# Minibinder design against a Chitinophagaceae fasciclin domain-containing protein

Target, a fasciclin domain-containing protein from a Chitinophagaceae bacterium: MLKKAIHTLIGTFLVAGLPLATFAQDVPPVVPDNGSVASNTRAAVSNSGARDVFTLTTSMSDNATLVSAIKACGLEAGLRNQSSITVFAPNNAAFAKLPPGLVDQLLKPENAQILSKIINYHIVAGNHTQASMREAIKAGRGRAEYTTLSGNKIIATIEENKIRLTDDGNNACYVTQSDIKATNGLIHVVDKVVLPR

Starting minibinder, 85 residues: NLKKELDEAEKLLEKIQKYLHKLFKDFLKKHLKKRKRRKKKGKKKNPDDEEEDEEIIRAILYVLRLMIMVADALREIREKKKKQQ

The binder began with two helices against the target. Helix 2 lay across a nonpolar patch that included target Leu98, Pro99, Leu102, Ile114 and Leu195. Helix 1 followed the edge of that patch, from target Leu102 to Gln113, and also met target Leu9 near the N-terminus.

All structures and binding effects described here were computed, not measured. Each mutant was made from, and compared with, the incumbent, the best design up to that point.

## Helix 1 and the edge of the patch

H21K/K39A left predicted affinity about the same, and the starting design remained the incumbent. Binder His21 only grazed target Pro100, and lysine did little more, brushing Pro99 as well. Binder position 39 had no lasting contact before or after.

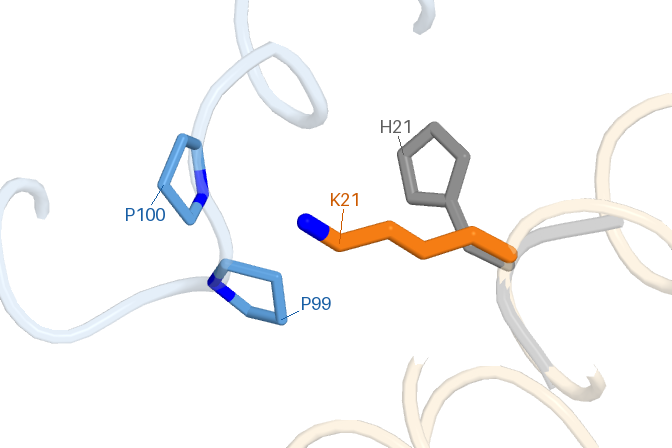
H21K near target Pro99 and Pro100, with the old binder overlaid on the new pose, the old side chain gray, the new one orange and target residues blue. Here and below, any dashes link polar atoms that lie close in one sampled model; only those that persist from model to model count as bonds in the text.

With F24N/I57S, predicted affinity fell. Binder Phe24 had rested against target Leu102 and Gln105, and binder Ile57 against target Gln113 and Lys117. Their smaller, polar replacements hardly reached the target, so lost nonpolar contact at either position could explain the drop.

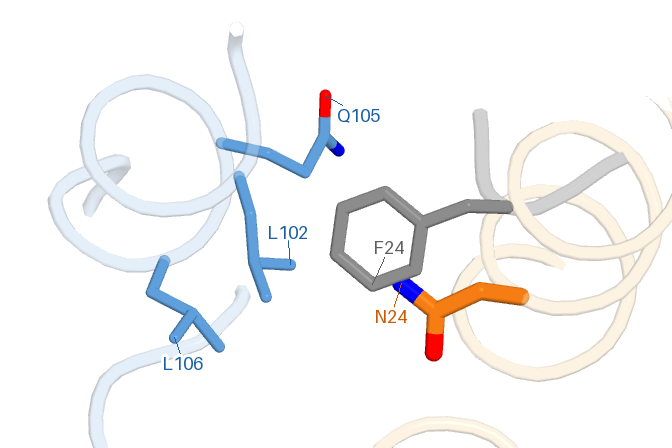
F24N beside target Leu102, Gln105 and Leu106.

Q17M/F24M/R75Q underperformed in silico. Binder Met24 kept the contact with target Leu102 but not Gln105, and binder Met17 lost a faint touch on target Pro99 and Pro100. Replacing binder Arg75 removed a hydrogen bond to the backbone of target Lys97. The pose also moved, and no single swap could be blamed.

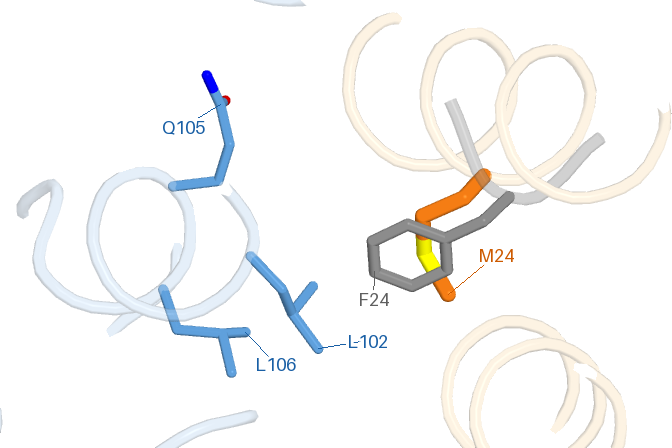
F24M with target Leu102, Gln105 and Leu106.

F24N/L28M brought a large predicted loss. In a shifted pose, neither new side chain held the target, whereas the old pair had covered target Leu102, Gln105 and Asn111. This fitted a need for nonpolar bulk at binder position 24, although that position had not been changed alone.

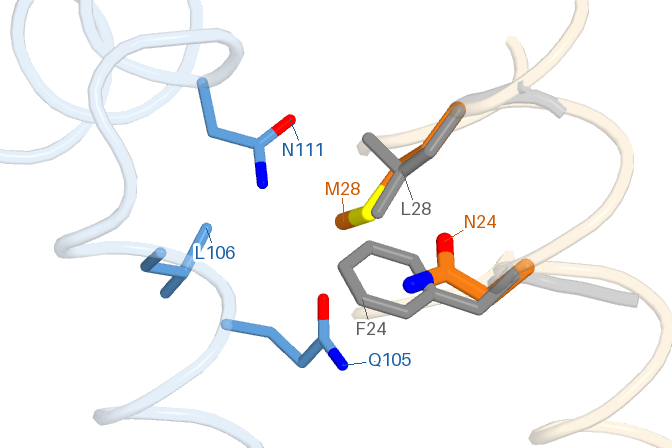
F24N/L28M near target Gln105, Leu106 and Asn111, with the old binder overlaid on the new pose.

## Helix 2 and the target's proline-bearing loops

Predicted affinity rose with L61I/A71H, which became the incumbent. Binder Ile61 stayed against target Lys117 and Pro196 but left Ile118. Binder His71 spanned target Pro99 and Pro100, where alanine had reached only Pro99, and binder Ile68 also gained target Pro99 as the pose adjusted. Flat rings often stack well on proline, which may have helped, but the two swaps were not separated.

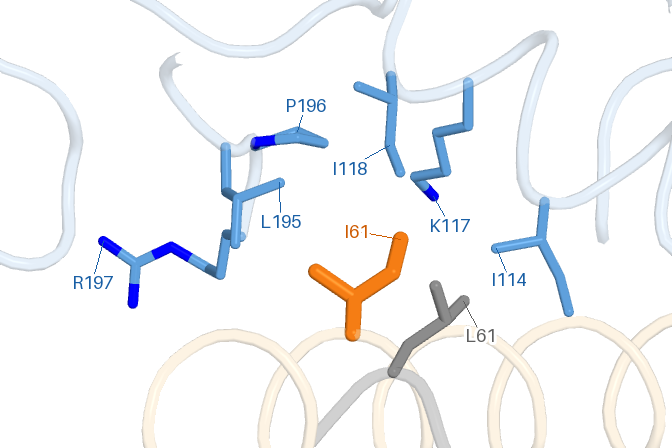
L61I among target Ile114, Lys117, Ile118 and Pro196.

Predicted binding was weaker for Y19L/R65N/M69Y. In the incumbent, binder Arg65 formed a salt bridge with target Asp167 and hydrogen bonds to the backbone of target Leu195 and Pro196. The shorter, neutral asparagine kept the Pro196 bond and found target Asn171, but could not supply the charge pair. The accompanying swaps gave up packing against target Phe13 and Leu9, another possible cost.

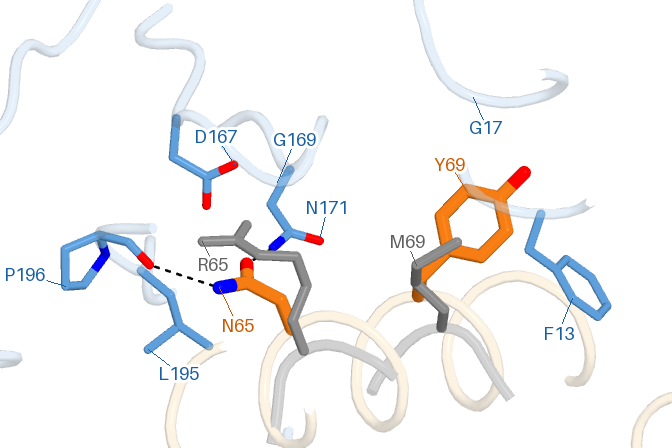
R65N/M69Y with target Phe13, Asp167, Asn171, Leu195 and Pro196.

Y19R/E54N performed on a par with the incumbent in silico and was not kept. Binder Arg19 lost tyrosine's contact with target Phe13, while binder position 54 stayed unengaged. Elsewhere, binder His31 gained a hydrogen bond to target Gln113, and binder Asp72 lost its salt bridge to target Lys192. These changes were apparently minor or offset one another.

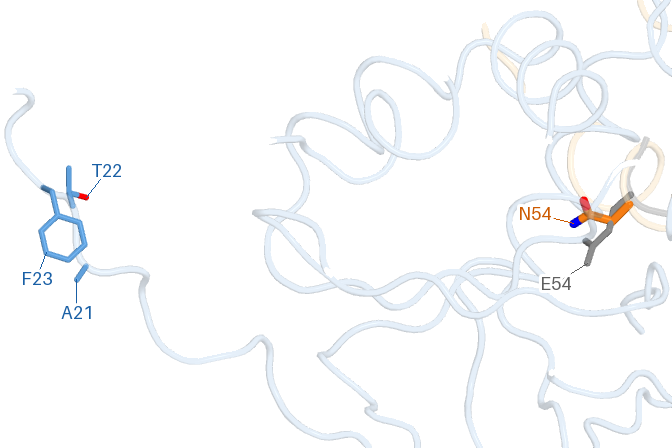
E54N near target Ala21, Thr22 and Phe23.

For L20R/I68V, predicted affinity was much lower. Binder Ile68 had bridged target Leu98, Pro99 and Leu195, but valine, one carbon smaller, held only Pro99. Binder Arg20 stayed on target Phe13 and added a bond to its backbone, while other contacts with the target's N-terminal stretch disappeared. An underfilled patch or a charge in nonpolar surroundings could have been responsible.

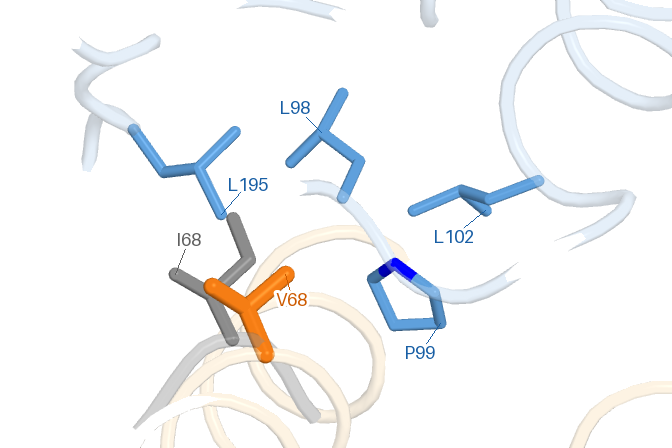
I68V with target Leu98, Pro99, Leu102 and Leu195, with the old binder overlaid on the new pose.

E50R/E55R made predicted binding far weaker. Neither binder position had a stable partner on the target before or after, so direct contacts did not explain it. The pose moved, and reversing two charges may have disturbed the electrostatic balance of a binder already rich in lysine and arginine.

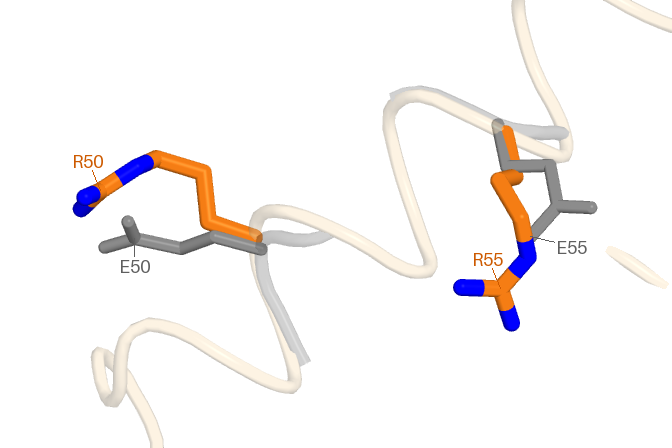
E50R/E55R, with the old binder overlaid on the new pose and no target residue near enough to draw.

Predicted affinity held roughly level with L6F/L28V/I68L, and the incumbent stayed. Binder Leu68 met target Leu98, Pro99 and Leu195 just as isoleucine had, suggesting that a nonpolar side chain of equal size could serve. Binder Phe6 made no stable contact. Binder position 28 moved from target Gln105 to Glu110 and Asn111, and binder Phe24 lost its packing, perhaps offset by new helix 1 hydrogen bonds to target Gln113.

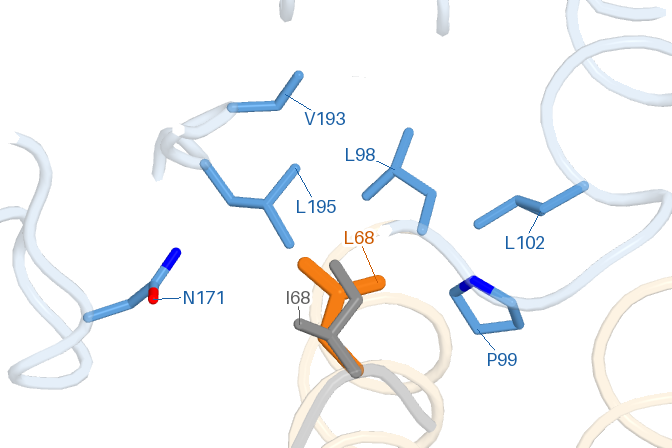
I68L among target Leu98, Pro99, Leu102 and Leu195.

## Around target Asp167

Y19R/R65K sent predicted affinity sharply down. Binder Lys65 kept the salt bridge to target Asp167, but lost the contact with target Gly169 and the hydrogen bond to the Leu195 backbone. Binder Arg19 again left target Phe13. Because Y19R had been tolerated alongside E54N, suspicion fell on R65K, though it was not tested alone. Arginine's broad guanidinium group can bond to several partners at once, so charge alone may not have sufficed.

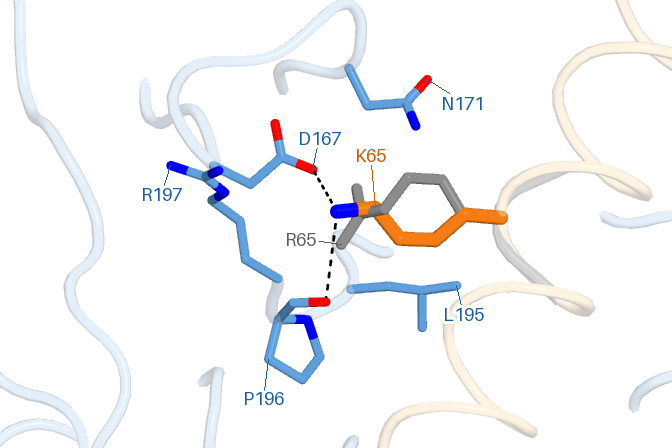
R65K near target Asp167, Leu195 and Pro196, with the old binder overlaid on the new pose.

Y62H/R65V gave a predicted loss. Binder Val65 still touched target Leu195, but the salt bridge and backbone hydrogen bonds were gone. Binder His62 lost tyrosine's packing and hydrogen bond at target Thr12 and only skimmed target Arg197. Both swaps removed polar interactions, so either could have contributed.

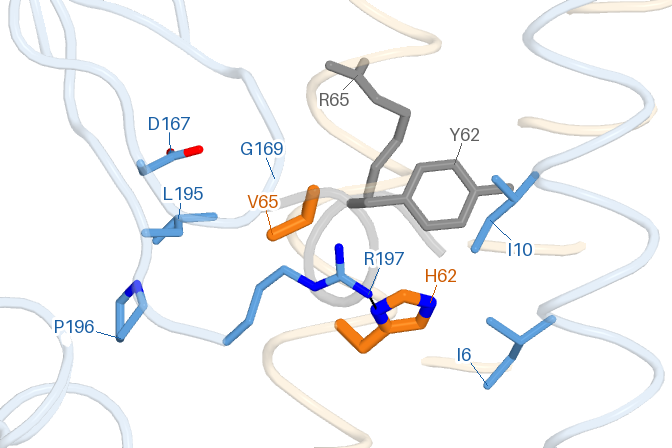
Y62H/R65V with target Asp167, Leu195, Pro196 and Arg197.

## The nonpolar center and the target's N-terminal stretch

L64P/I68R underperformed by a wide margin in silico. The binder could not be placed reliably, so there were no new contacts to interpret. The old side chains had covered target Leu98, Pro99, Leu102 and Leu195. Proline tends to break a helix and arginine is costly to bury among nonpolar groups, making both plausible causes.

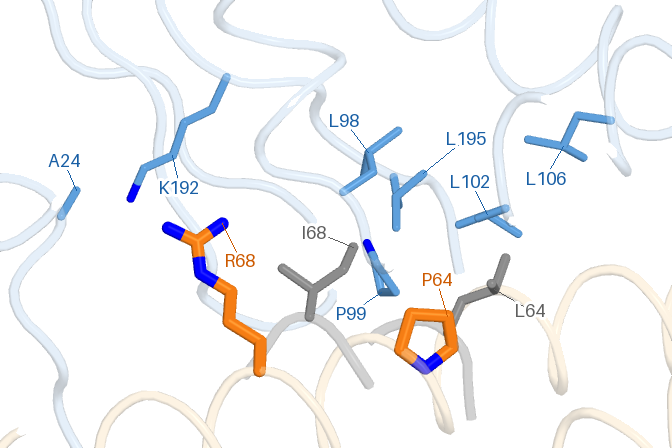
L64P/I68R with target Leu98, Pro99, Leu102 and Leu195.

With L13Q/L20G/E51D, predicted binding was much weaker. Binder Gly20 lost leucine's packing against target Phe13, while binder positions 13 and 51 lost only glancing contacts. Binder Phe24 and Leu28 also came away from target Leu102 and Gln105, respectively. Glycine may have loosened helix 1, but its effect was not isolated.

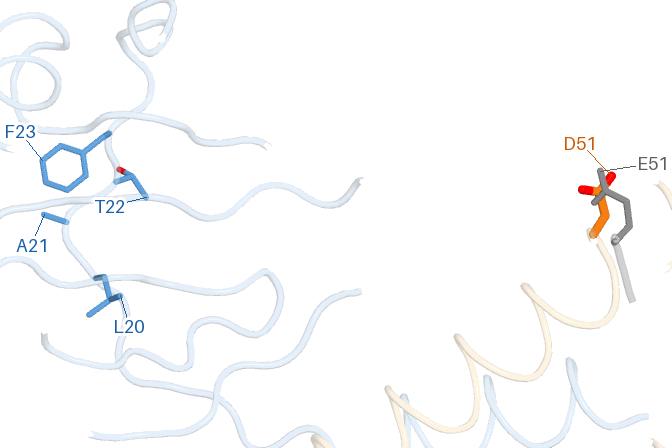
E51D near target Leu20, Ala21, Thr22 and Phe23.

K25M/L64I/L66Q produced a predicted gain and became the incumbent. Binder Ile64 reached target Leu102, Leu106 and Leu195, where leucine had met only Leu102. Binder Met25 settled against target Gln105, which lysine had not engaged. Binder positions 19 and 66 both left target Phe13, and the salt bridge from binder Asp72 to target Lys192 was lost. Fuller packing on the main patch may have outweighed these losses, though the credit belonged to the swaps as a set.

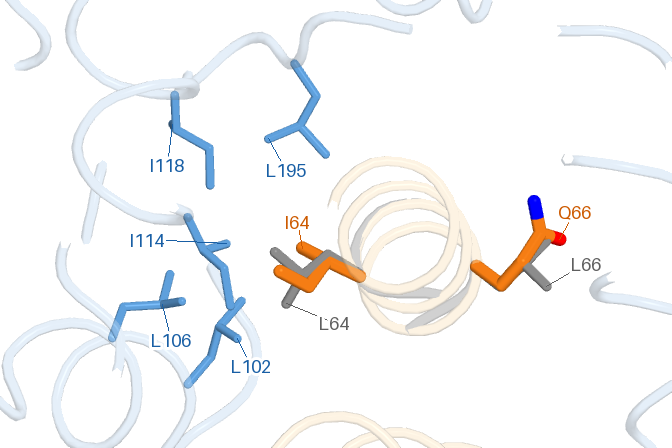
L64I/L66Q with target Leu102, Leu106 and Leu195, with the old binder overlaid on the new pose.

Predicted affinity fell steeply for L32R/I64P/R65E, and no dependable pose emerged. Proline again interrupted helix 2, and binder Glu65 would be expected to repel target Asp167, which arginine had paired with. The cost of replacing binder Leu32, which had leaned on target Glu110, could not be separated from these.

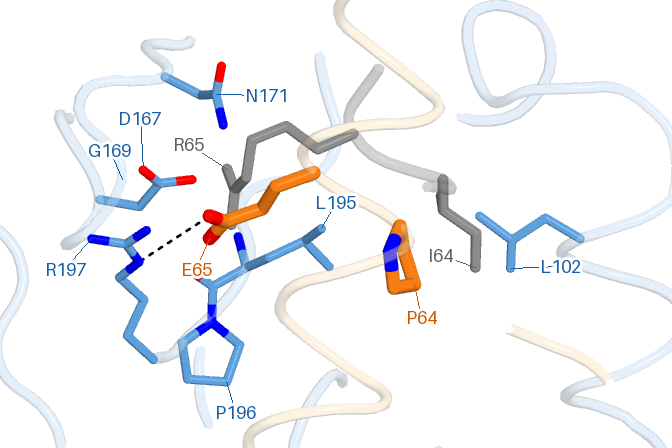
I64P/R65E with target Leu102, Asp167, Leu195 and Pro196.

## The flank at target Ile114

E55I/I60G had lower predicted affinity. Binder Ile60 had sat against target Ile114, which glycine scarcely reached, and binder position 55 remained without a stable contact. Binder Phe24 also left target Gln105, and binder Arg35 lost its bond to the backbone of target Glu110. Thinner packing or a more flexible helix may have been at fault.

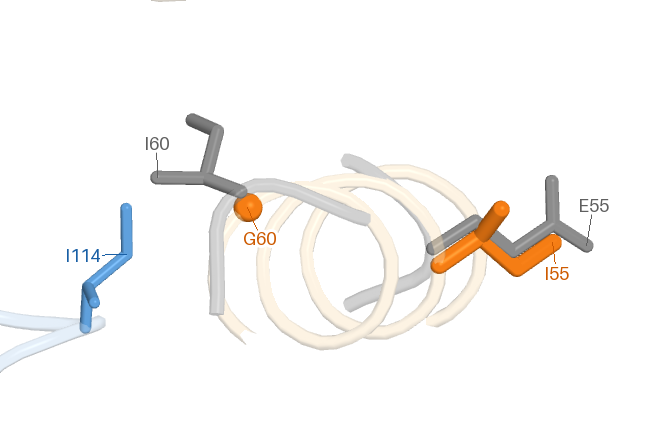
E55I/I60G with target Ile114, with the old binder overlaid on the new pose.

F27I/I60L made no appreciable difference to predicted binding and was not carried forward. Binder Leu60 preserved the contact with target Ile114, consistent with either aliphatic side chain fitting there. Binder position 27 had no lasting contact in either form. Binder Phe24 traded target Leu102 for Ile114, and binder Met25 slipped off target Gln105.

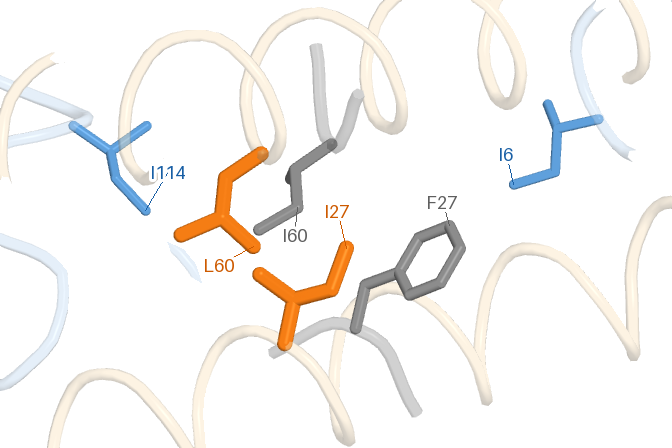
F27I/I60L with target Ile6 and Ile114.

## The whole interface

The best design carried K25M/L61I/L64I/L66Q/A71H. It outperformed the starting design in silico, and its interface was predicted with confidence.

Final sequence: NLKKELDEAEKLLEKIQKYLHKLFMDFLKKHLKKRKRRKKKGKKKNPDDEEEDEEIIRAIIYVIRQMIMVHDALREIREKKKKQQ

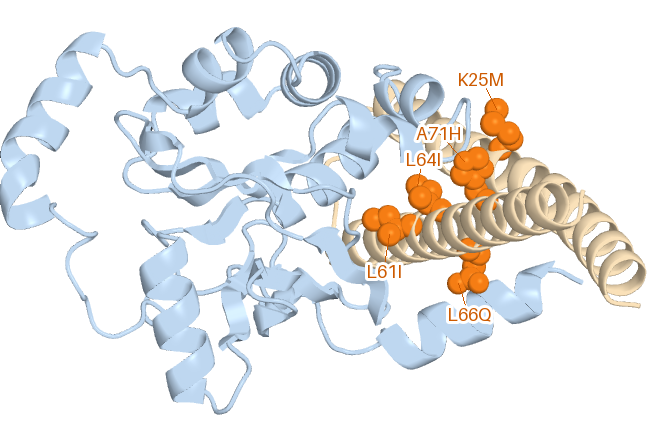
The final complex, with the target pale blue, the binder pale orange and side chains that differ from the start as orange spheres.

The predictions favored an unbroken helix 2 with a well-filled nonpolar face, although every mutant combined swaps and preferences at single positions remain inferences. Binder Ile64 covered target Leu102, Leu106 and Leu195, and binder Ile57 and Ile61 extended that face toward target Ile114 and Pro196. Isoleucine or leucine suited binder position 60, against target Ile114, and position 68, against target Leu98 and Pro99. Binder His71 offered a ring to target Pro99 and Pro100.

At binder position 65, the predictions favored arginine, which joined target Asp167 to the backbone of target Leu195 and Pro196. On helix 1, binder Phe24 and Met25 supplied nonpolar bulk near target Gln105, while contacts with the target's N-terminal stretch appeared dispensable. The changes to avoid, each seen in mutants with weaker predicted binding, were proline at binder position 64, glycine at 20 or 60, a smaller or charged residue at 68, replacement of Phe24 or Arg65, and joint charge reversal of Glu50 and Glu55.